Nanobody mutations against a bacterial nuclease-like domain

The target is the Phage-Barnase-EndoU-ColicinE5/D-RelE like nuclease 3 domain-containing protein from Bacteria, and the binder is a nanobody. Everything below, structures and outcomes alike, comes from computation; nothing has been measured, so read each effect as likely but unverified.

Target sequence: MKMIYSIHHIPIRITDERLYHIISNHPELQNMDDEIEKTLTDPDLIQEGDFGELLAIRLYPKTPITENKYLVVVYKETKQDGFIITAYYTSMFSKRRKVIWKR

Starting nanobody: QVQLVESGGGSAQPGGSLRLSCAVSGSIYDAVAVGWFRQAPGKQRELVARIWVGFDDTNYADSVKGRFTISRDNGWNTVYLQSNSLKPEDSAVYYCNVGSIDGGSGESYKYWGQGTQVTVSS

This is the structural model for those sequences.
């Protein structure tokens, strides 16, 4: 298990089970631990999700898929701690969600 | 695609208990949360309890903390709401909900059951 502090200085749990789940759903994220961590600690923006989760979003010029993809890291944050739910690359993130933080 | 069927509703006396069940069919592969919501006549649907997929972390409405417990079986085939110390104010239709995020598009999807009535006599 690894803990990475969010931009709100909250420790976010990243378990080996969760990483395997993410990679099983998104094989392109194999060996992308550093990018997941960087997106949590240094996002371009954070959106509020529909169920109380947060979406940390960062643009990457190079990815395993194509150039210029966003990495979205989905996590739950409380006042004391949090955990990663999933992550994925996308060419475009939803514009309908509330932005709660922006670089 | 996810389908949800609630059961276990019915009548109770104040201080009584009911255990609601939500049978989940289909895949929760993209699911982020499973929850129970309720709606009384003339009121908006409100969150009662939520459990986060993969971590079993939970959230409760303040009005039910200490009285209601959300849980699930090992396979996520059934999600439960144990509703103890029932009050007349708990009377409502209770709905099971799955929230999902499509990995490719990032779009949210909400799946709802048909609801089960809980009636607590005054």
């Amino acid at each position: 298990m690894k803990m990475i502090y969010s931009i709100h200085h909250i420790p976010i749990r990243i378990t080996d089970e969760r990483l395997y789940h993410i990679i099983s759903n998104h094989p392109e994220l194999q060996n992308m631990d550093d990018e997941i961590e960087k997106t949590l600690t240094d996002p371009d923006l954070i959106q509020e999700g529909d169920f109380g989760e947060l979406l940390a979003i960062r643009l990457y010029p190079k990815t395993p898929i194509t150039e210029n993809k966003y990495l979205v890291v989905v996590y739950k944050e409380t006042k004391q701690d949090g955990f990663i739910i999933t992550a994925y690359y996308t060419s475009m993130f939803s514009k309908r969600r509330k932005v709660i933080w922006k670089r | 695609q996810v389908q949800l069927v609630e059961s276990g509703g019915g009548s109770a006396q104040p201080g009584g208990s009911l255990r609601l069940s939500c049978a989940v069919s289909g895949s929760i592969y993209d699911a982020v949360a499973v929850g129970w919501f309720r709606q009384a006549p003339g009121k908006q649907r409100e969150l009662v309890a939520r459990i986060w997929v993969g971590f079993d972390d939970t959230n409760y409405a303040d009005s039910v903390k200490g009285r209601f417990t959300i849980s699930r079986d090992n396979g996520w085939n059934t999600v439960y709401l144990q509703s103890n110390s029932l009050k007349p104010e708990d009377s409502a239709v209770y709905y099971c909900n799955v929230g999902s995020i499509d990995g490719g598009s990032g779009e949210s999807y909400k799946y709802w059951g048909q609801g089960t009535q809980v009636t607590v006599s005054s």

Residues are numbered sequentially along each chain, not by an antibody scheme. The site poses a mixed chemical problem. Its middle is greasy and aromatic, with F51, V74, F83, I85 and Y88, while around it sit the basic residues R13, R18, K76, R96 and R97 and the acidic D50 and E53. A binder has to bury nonpolar surface and still satisfy the charges. In the starting model, the nanobody's W52 and F55, in the second binding loop (CDR2), cover much of the greasy part, and S108, in the third (CDR3), hydrogen-bonds to the target's D50 and R97. Each candidate below is compared with the baseline, meaning the best design so far.

1. The first candidate carries two CDR3 mutations, I to M at position 101 and G to Q at position 106. It is strongly disfavored by the calculation, and the baseline stays. In the baseline, I101 lightly touches the target's F51, E53, V74 and Y88, and the backbone of G106 hydrogen-bonds to the target's R97. With both mutations the model no longer settles on a trustworthy placement, so there are no new contacts to compare, and the two changes cannot be judged separately.

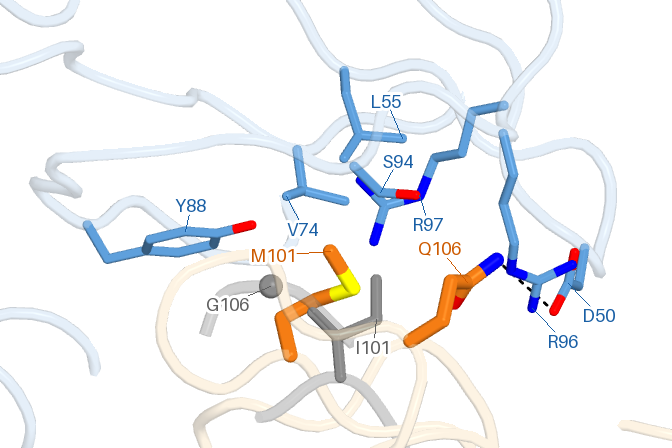
I101M and G106Q near the target's D50, L55, V74, Y88, S94, R96 and R97, with the old side chains in gray, the new ones in orange and the target in blue. In every panel, a dashed line is a polar contact in that particular model; the text counts only contacts that most of the models share.

2. Next come A to V at position 31, in the first loop (CDR1), and K to R at position 110, in CDR3. By the model this pair is more likely to bind, and it becomes the baseline. A31 has no steady partner, whereas V31 grazes the target's I85. K110 rests on the target's F51; R110 does too, and its side chain adds a hydrogen bond to the backbone of D50. Arginine's several hydrogen-bonding groups may help here, though the pair was not split. Nearby, the binder's D30 gains hydrogen bonds to the target's H26 and T86, while F55 loses its contact with R18.

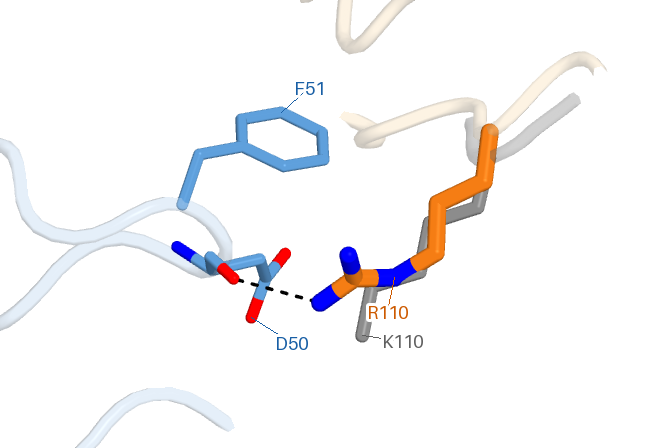
K110R beside the target's D50 and F51.

3. Two neighbors in CDR3 change together: S to G at position 105 and G to E at position 106. The calculation strongly disfavors the result, and it is dropped. On paper there are gains: the backbone of G105 now hydrogen-bonds to the target's S94 and R97, and R110 forms a salt bridge with D50. Against that, position 106 gives up its backbone hydrogen bond to R97 and only grazes S94, and S108 loses its own bond to R97. The contacts alone do not account for so large a drop.

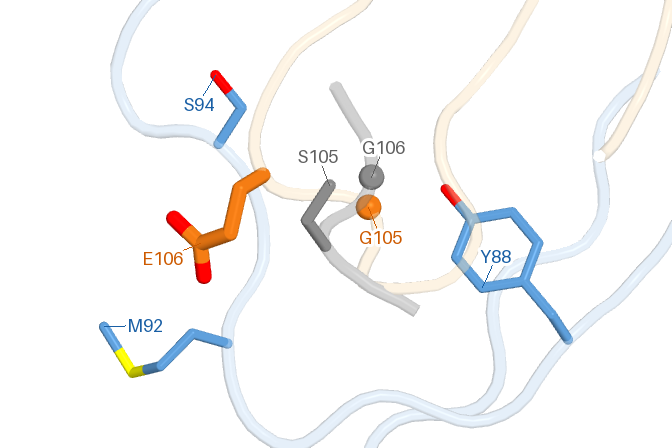
S105G and G106E near the target's Y88, M92 and S94.

4. Position 105 is now tested alone, S to M. This candidate is less likely to bind, by the model, and the baseline holds. Both the small polar S105 and the longer, greasy M105 make only light contact with the target's M92, and W52 even picks up a contact with E53. Nothing in the contacts explains the loss.

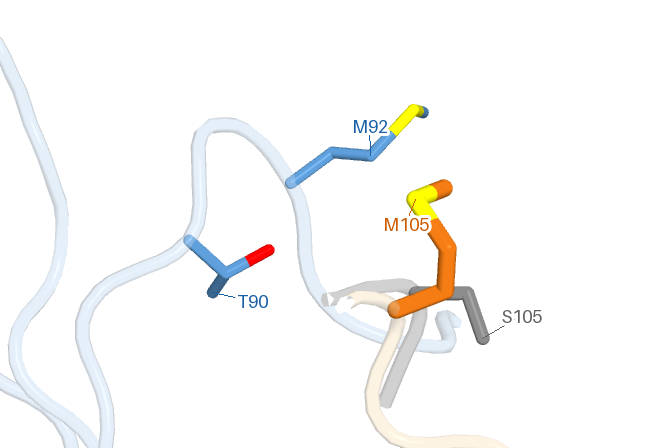
S105M near the target's T90 and M92.

5. In CDR1, D becomes H at position 30. The calculation strongly favors this mutation, and it is carried forward. D30 hydrogen-bonds to the target's N25, H26 and T86. H30 keeps only the bond to T86, but it now lies against Y88 as well as T86. An aromatic ring probably suits this tyrosine better than a charged carboxylate does. Other contacts shift too: V53 reaches I85, F55 reaches M1, and the backbone of G103 hydrogen-bonds to T90, while V32 lets go of I85.

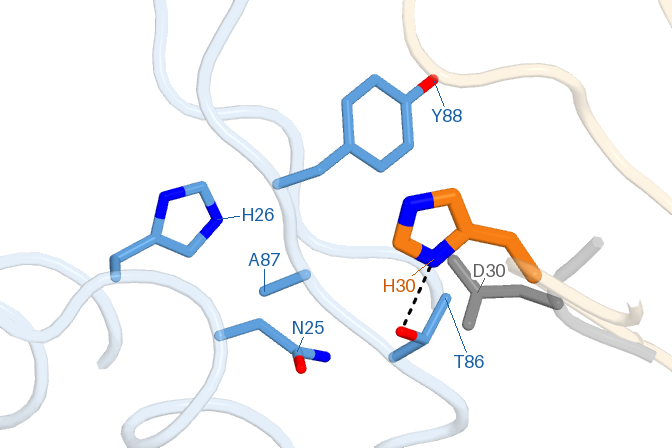
D30H near the target's N25, H26, T86, A87 and Y88.

6. Position 101 returns, this time I to L on its own. The candidate is disfavored by the calculation and is not kept. I101 nestles against the target's V74 and Y88, and L101 touches the same two residues. The two side chains are equally greasy and differ only in where they branch, so shape may matter here, but the listed contacts do not show how.

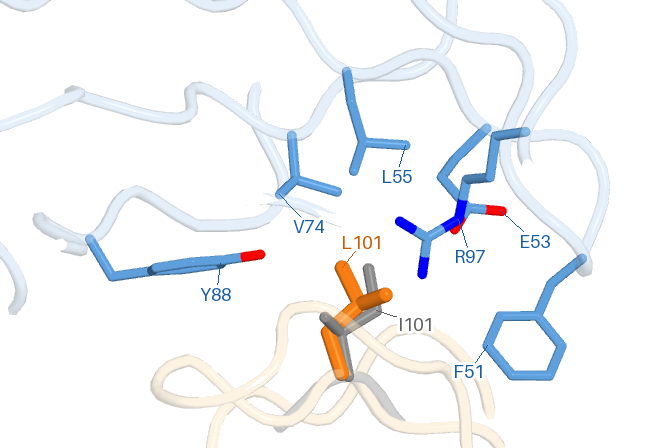
I101L near the target's F51, E53, L55, V74, Y88 and R97.

7. Two adjacent CDR1 residues grow: V to I at position 32 and A to V at position 33. Together they are more likely to bind, by the model, and they form the new baseline. V32 contacts the target's F51 and E53; I32 keeps both and adds I85. A33 has no steady partner, but V33 rests on F51. More nonpolar surface against a nonpolar patch is the likely benefit, and it comes even though R110 loses its hydrogen bond to the backbone of D50.

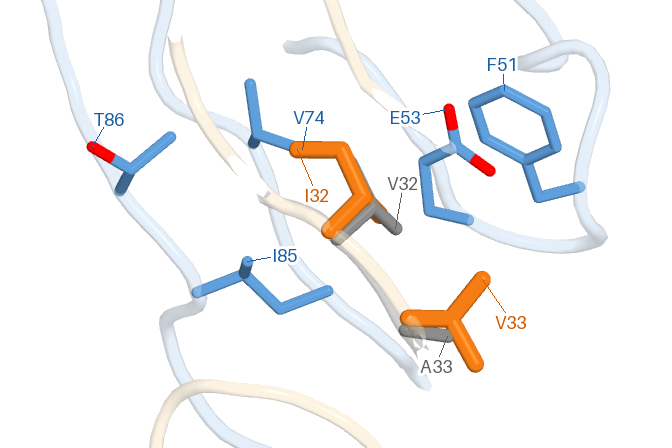
V32I and A33V near the target's F51, E53, V74, I85 and T86.

8. This CDR3 pair adds charge: G to R at position 99 and S to D at position 108. It is strongly disfavored by the calculation, so the baseline is unchanged. G99 only grazes the target's F51, whereas R99 lies on F51 and forms a salt bridge with D50. S108 hydrogen-bonds to both D50 and R97; D108 forms a salt bridge with R97 but brings a second negative charge close to D50. That repulsion may contribute, as may the loss of H30's contacts with T86.

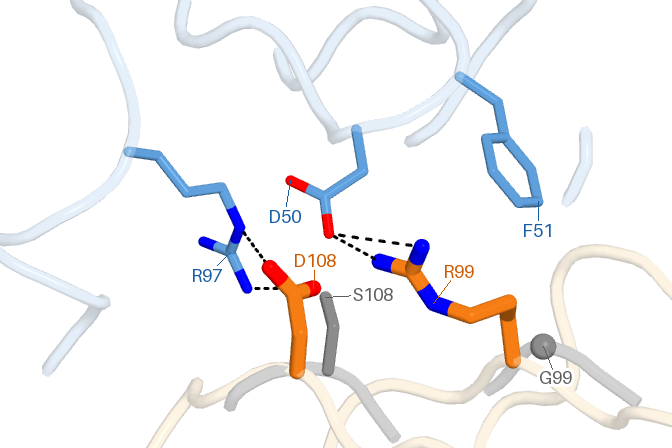
S108D and G99R near the target's D50, F51 and R97.

9. In CDR2, V becomes K at position 53. By the model this candidate is far less likely to bind, and it is set aside. V53 rests on the target's I85; K53 makes only light contact with R18, F83 and I85. A positive charge is a poor match for greasy neighbors and the basic R18. H30 also loses its contacts with T86 and Y88, although G104 gains a backbone hydrogen bond to T90.

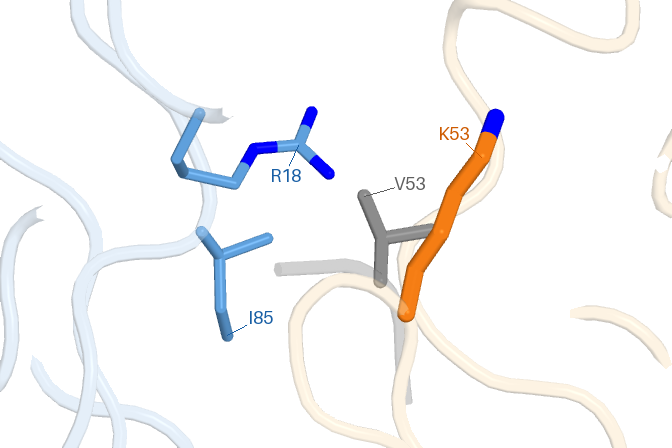
V53K near the target's R18 and I85.

10. One residue along, G becomes T at position 54. The calculation strongly disfavors it, and the baseline stands. G54 lightly touches the target's R18, F83, I84 and I85. T54 gains real contacts, lying on F83 and hydrogen-bonding to the backbone of I84, yet H30 loses Y88, V53 loses I85 and G103 loses its bond to T90. The added bulk may cost more than its own contacts return.

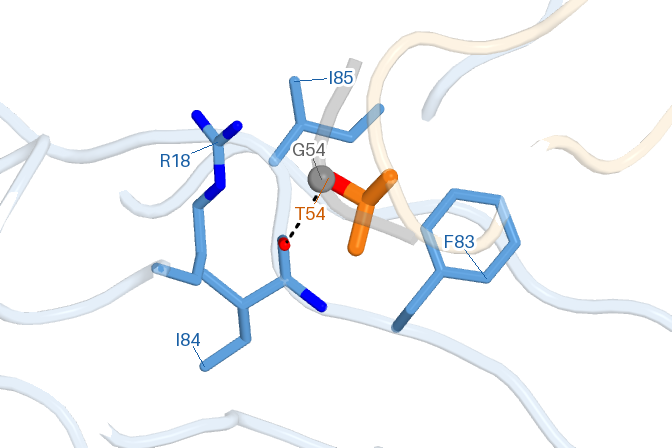
G54T near the target's R18, F83, I84 and I85.

11. The next pair joins V to L at position 33, in CDR1, with G to N at position 99, in CDR3. The calculation finds it about level with the baseline, which is retained. L33 touches the target's F51 more lightly than V33 does, while N99 rests on F51 more firmly than G99. R110 regains its hydrogen bond to the backbone of D50. These small shifts may simply offset one another.

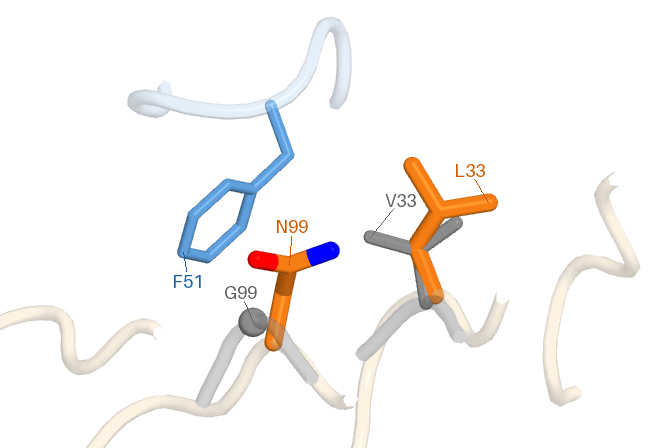
V33L and G99N near the target's F51.

12. Here I becomes F at position 32, in CDR1, and S becomes T at position 100, in CDR3. The pair is far less likely to bind, by the model, and is not adopted. F32 meets the same target residues as I32, namely F51, E53 and I85, while T100 loses the light touch that S100 had on F51. The clearest change is at H30, which loses all its contacts with T86 and Y88. The larger ring at position 32 may be disruptive, but the pair does not isolate it.

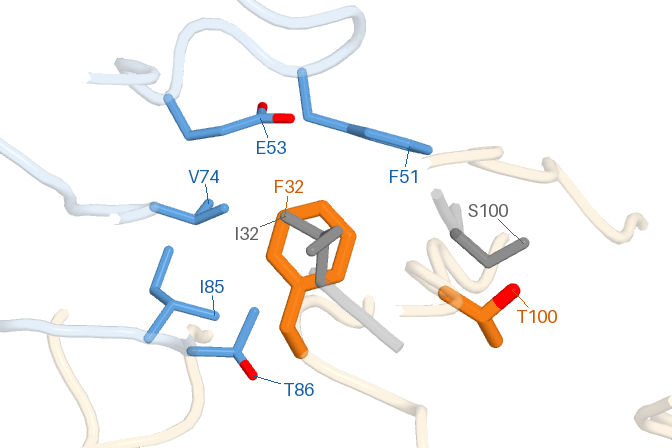
I32F and S100T near the target's F51, E53, V74, I85 and T86.

13. Two CDR2 neighbors change at once, V to A at position 53 and G to L at position 54. The result is strongly disfavored by the calculation, leaving the baseline as it was. A53 only grazes the target's I84 and I85, where V53 sits firmly on I85. L54 gains contact with R18, I84 and I85 and a backbone hydrogen bond to R18, and D57 forms a salt bridge with R13. Such gains evidently do not rescue the candidate; a smaller residue at 53 and a bulkier one at 54 may both hurt.

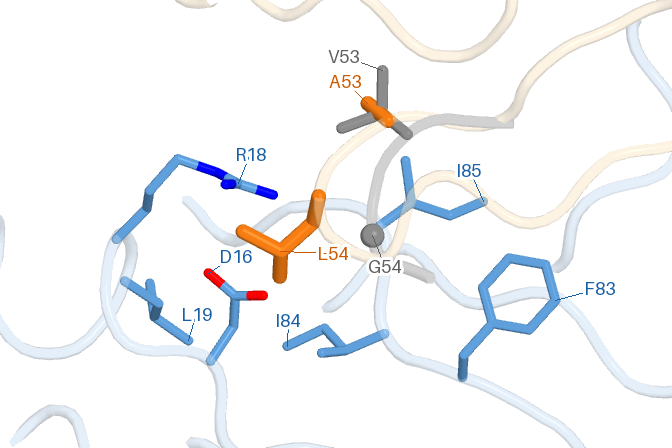
G54L and V53A near the target's D16, R18, L19, F83, I84 and I85.

14. This candidate combines V to I at position 33, in CDR1, with E to R at position 107, in CDR3. The calculation sees no real difference, and the baseline is kept. I33 rests on the target's F51 just as V33 does. E107 forms a salt bridge with R96, whereas R107 puts like charge near it. A penalty would be expected there, so either this salt bridge counts for little or something else compensates.

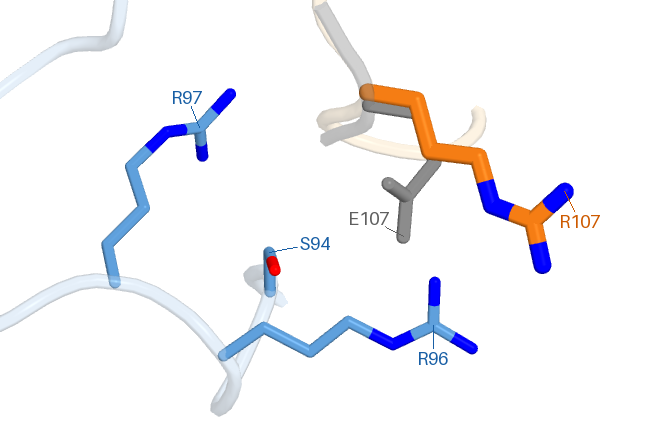
E107R near the target's S94, R96 and R97.

15. In the middle of CDR2, W becomes D at position 52. By the model this candidate is far less likely to bind, and it goes no further. W52 spreads over the target's F51, G52, K76, F83 and I85. D52 keeps only K76, now through a salt bridge, and the whole binder shifts its pose. One charge pair probably cannot repay the loss of so much aromatic surface.

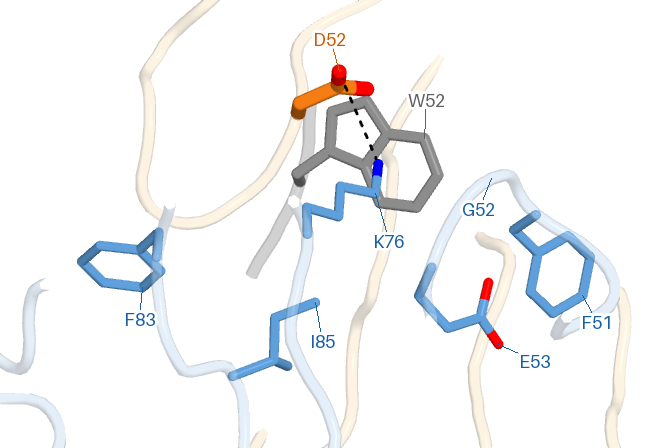
W52D near the target's F51, G52, E53, K76, F83 and I85.

16. The last pair is G to V at position 54, in CDR2, and G to Y at position 104, in CDR3. It is strongly disfavored by the calculation, and the baseline survives. V54 gains contact with the target's R18, F83 and I85, and Y104 trades light touches on T90 and M92 for contact with H26. Meanwhile H30 loses T86 and Y88. Added bulk may again be displacing better contacts, though either mutation could be responsible.

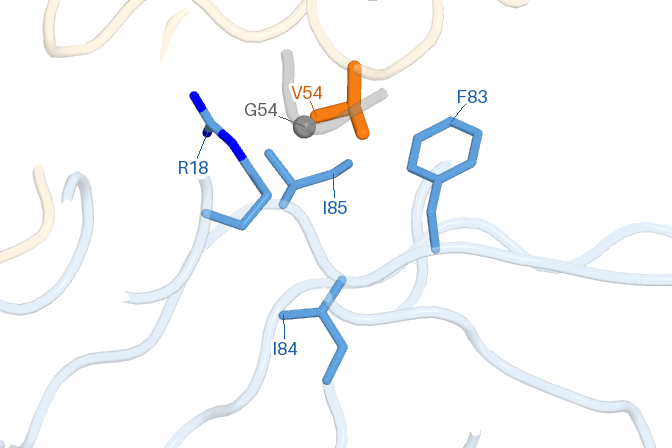
G54V near the target's R18, F83, I84 and I85.

The overall best is therefore the candidate from the seventh trial, which differs from the start by D30H, A31V, V32I, A33V and K110R. The calculation strongly favors it over the starting design, with a confidently modelled interface.

Final design: QVQLVESGGGSAQPGGSLRLSCAVSGSIYHVIVVGWFRQAPGKQRELVARIWVGFDDTNYADSVKGRFTISRDNGWNTVYLQSNSLKPEDSAVYYCNVGSIDGGSGESYRYWGQGTQVTVSS

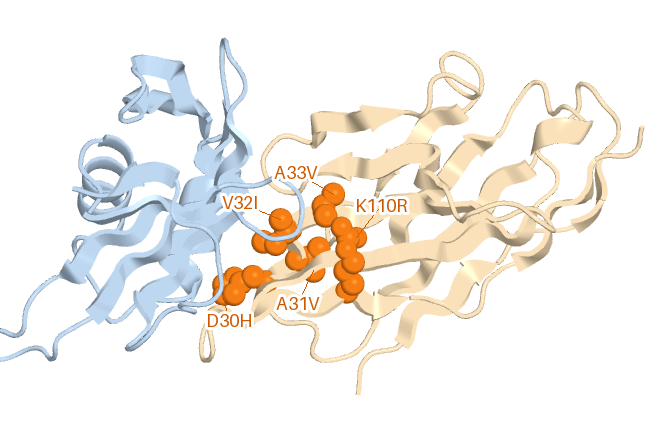
The whole final complex, with the target in pale blue, the binder in pale orange and the side chains that differ from the start as orange spheres.

What does this target want from a binder? The predictions favor a broad nonpolar and aromatic surface from CDR1 and CDR2, framed by polar contacts from CDR3. W52 is central: it should stay large and aromatic against F51, F83 and I85, not become acidic. Beside it, position 53 wants a medium-sized greasy side chain such as V, and lysine should be avoided. Position 54 is best left as glycine; T alone is strongly disfavored, and L and V fare no better in pairs.

In CDR1, histidine at 30 suits T86 and Y88, and isoleucine at 32 suits F51 and I85, while phenylalanine there is doubtful. Position 33 seems to tolerate V, L or I, each near F51. In CDR3, I101 is preferred to leucine against V74 and Y88, and S105 to methionine. G106 and S108 are safest unchanged, because their contacts with R97, and S108's with D50, were disturbed only in pairs that fared badly. Arginine at 110 is a reasonable partner for F51 and D50, though it was tested only together with A31V. The broader caution is that a new contact is not a gain in itself: several disfavored candidates add contacts locally while losing those of H30 elsewhere.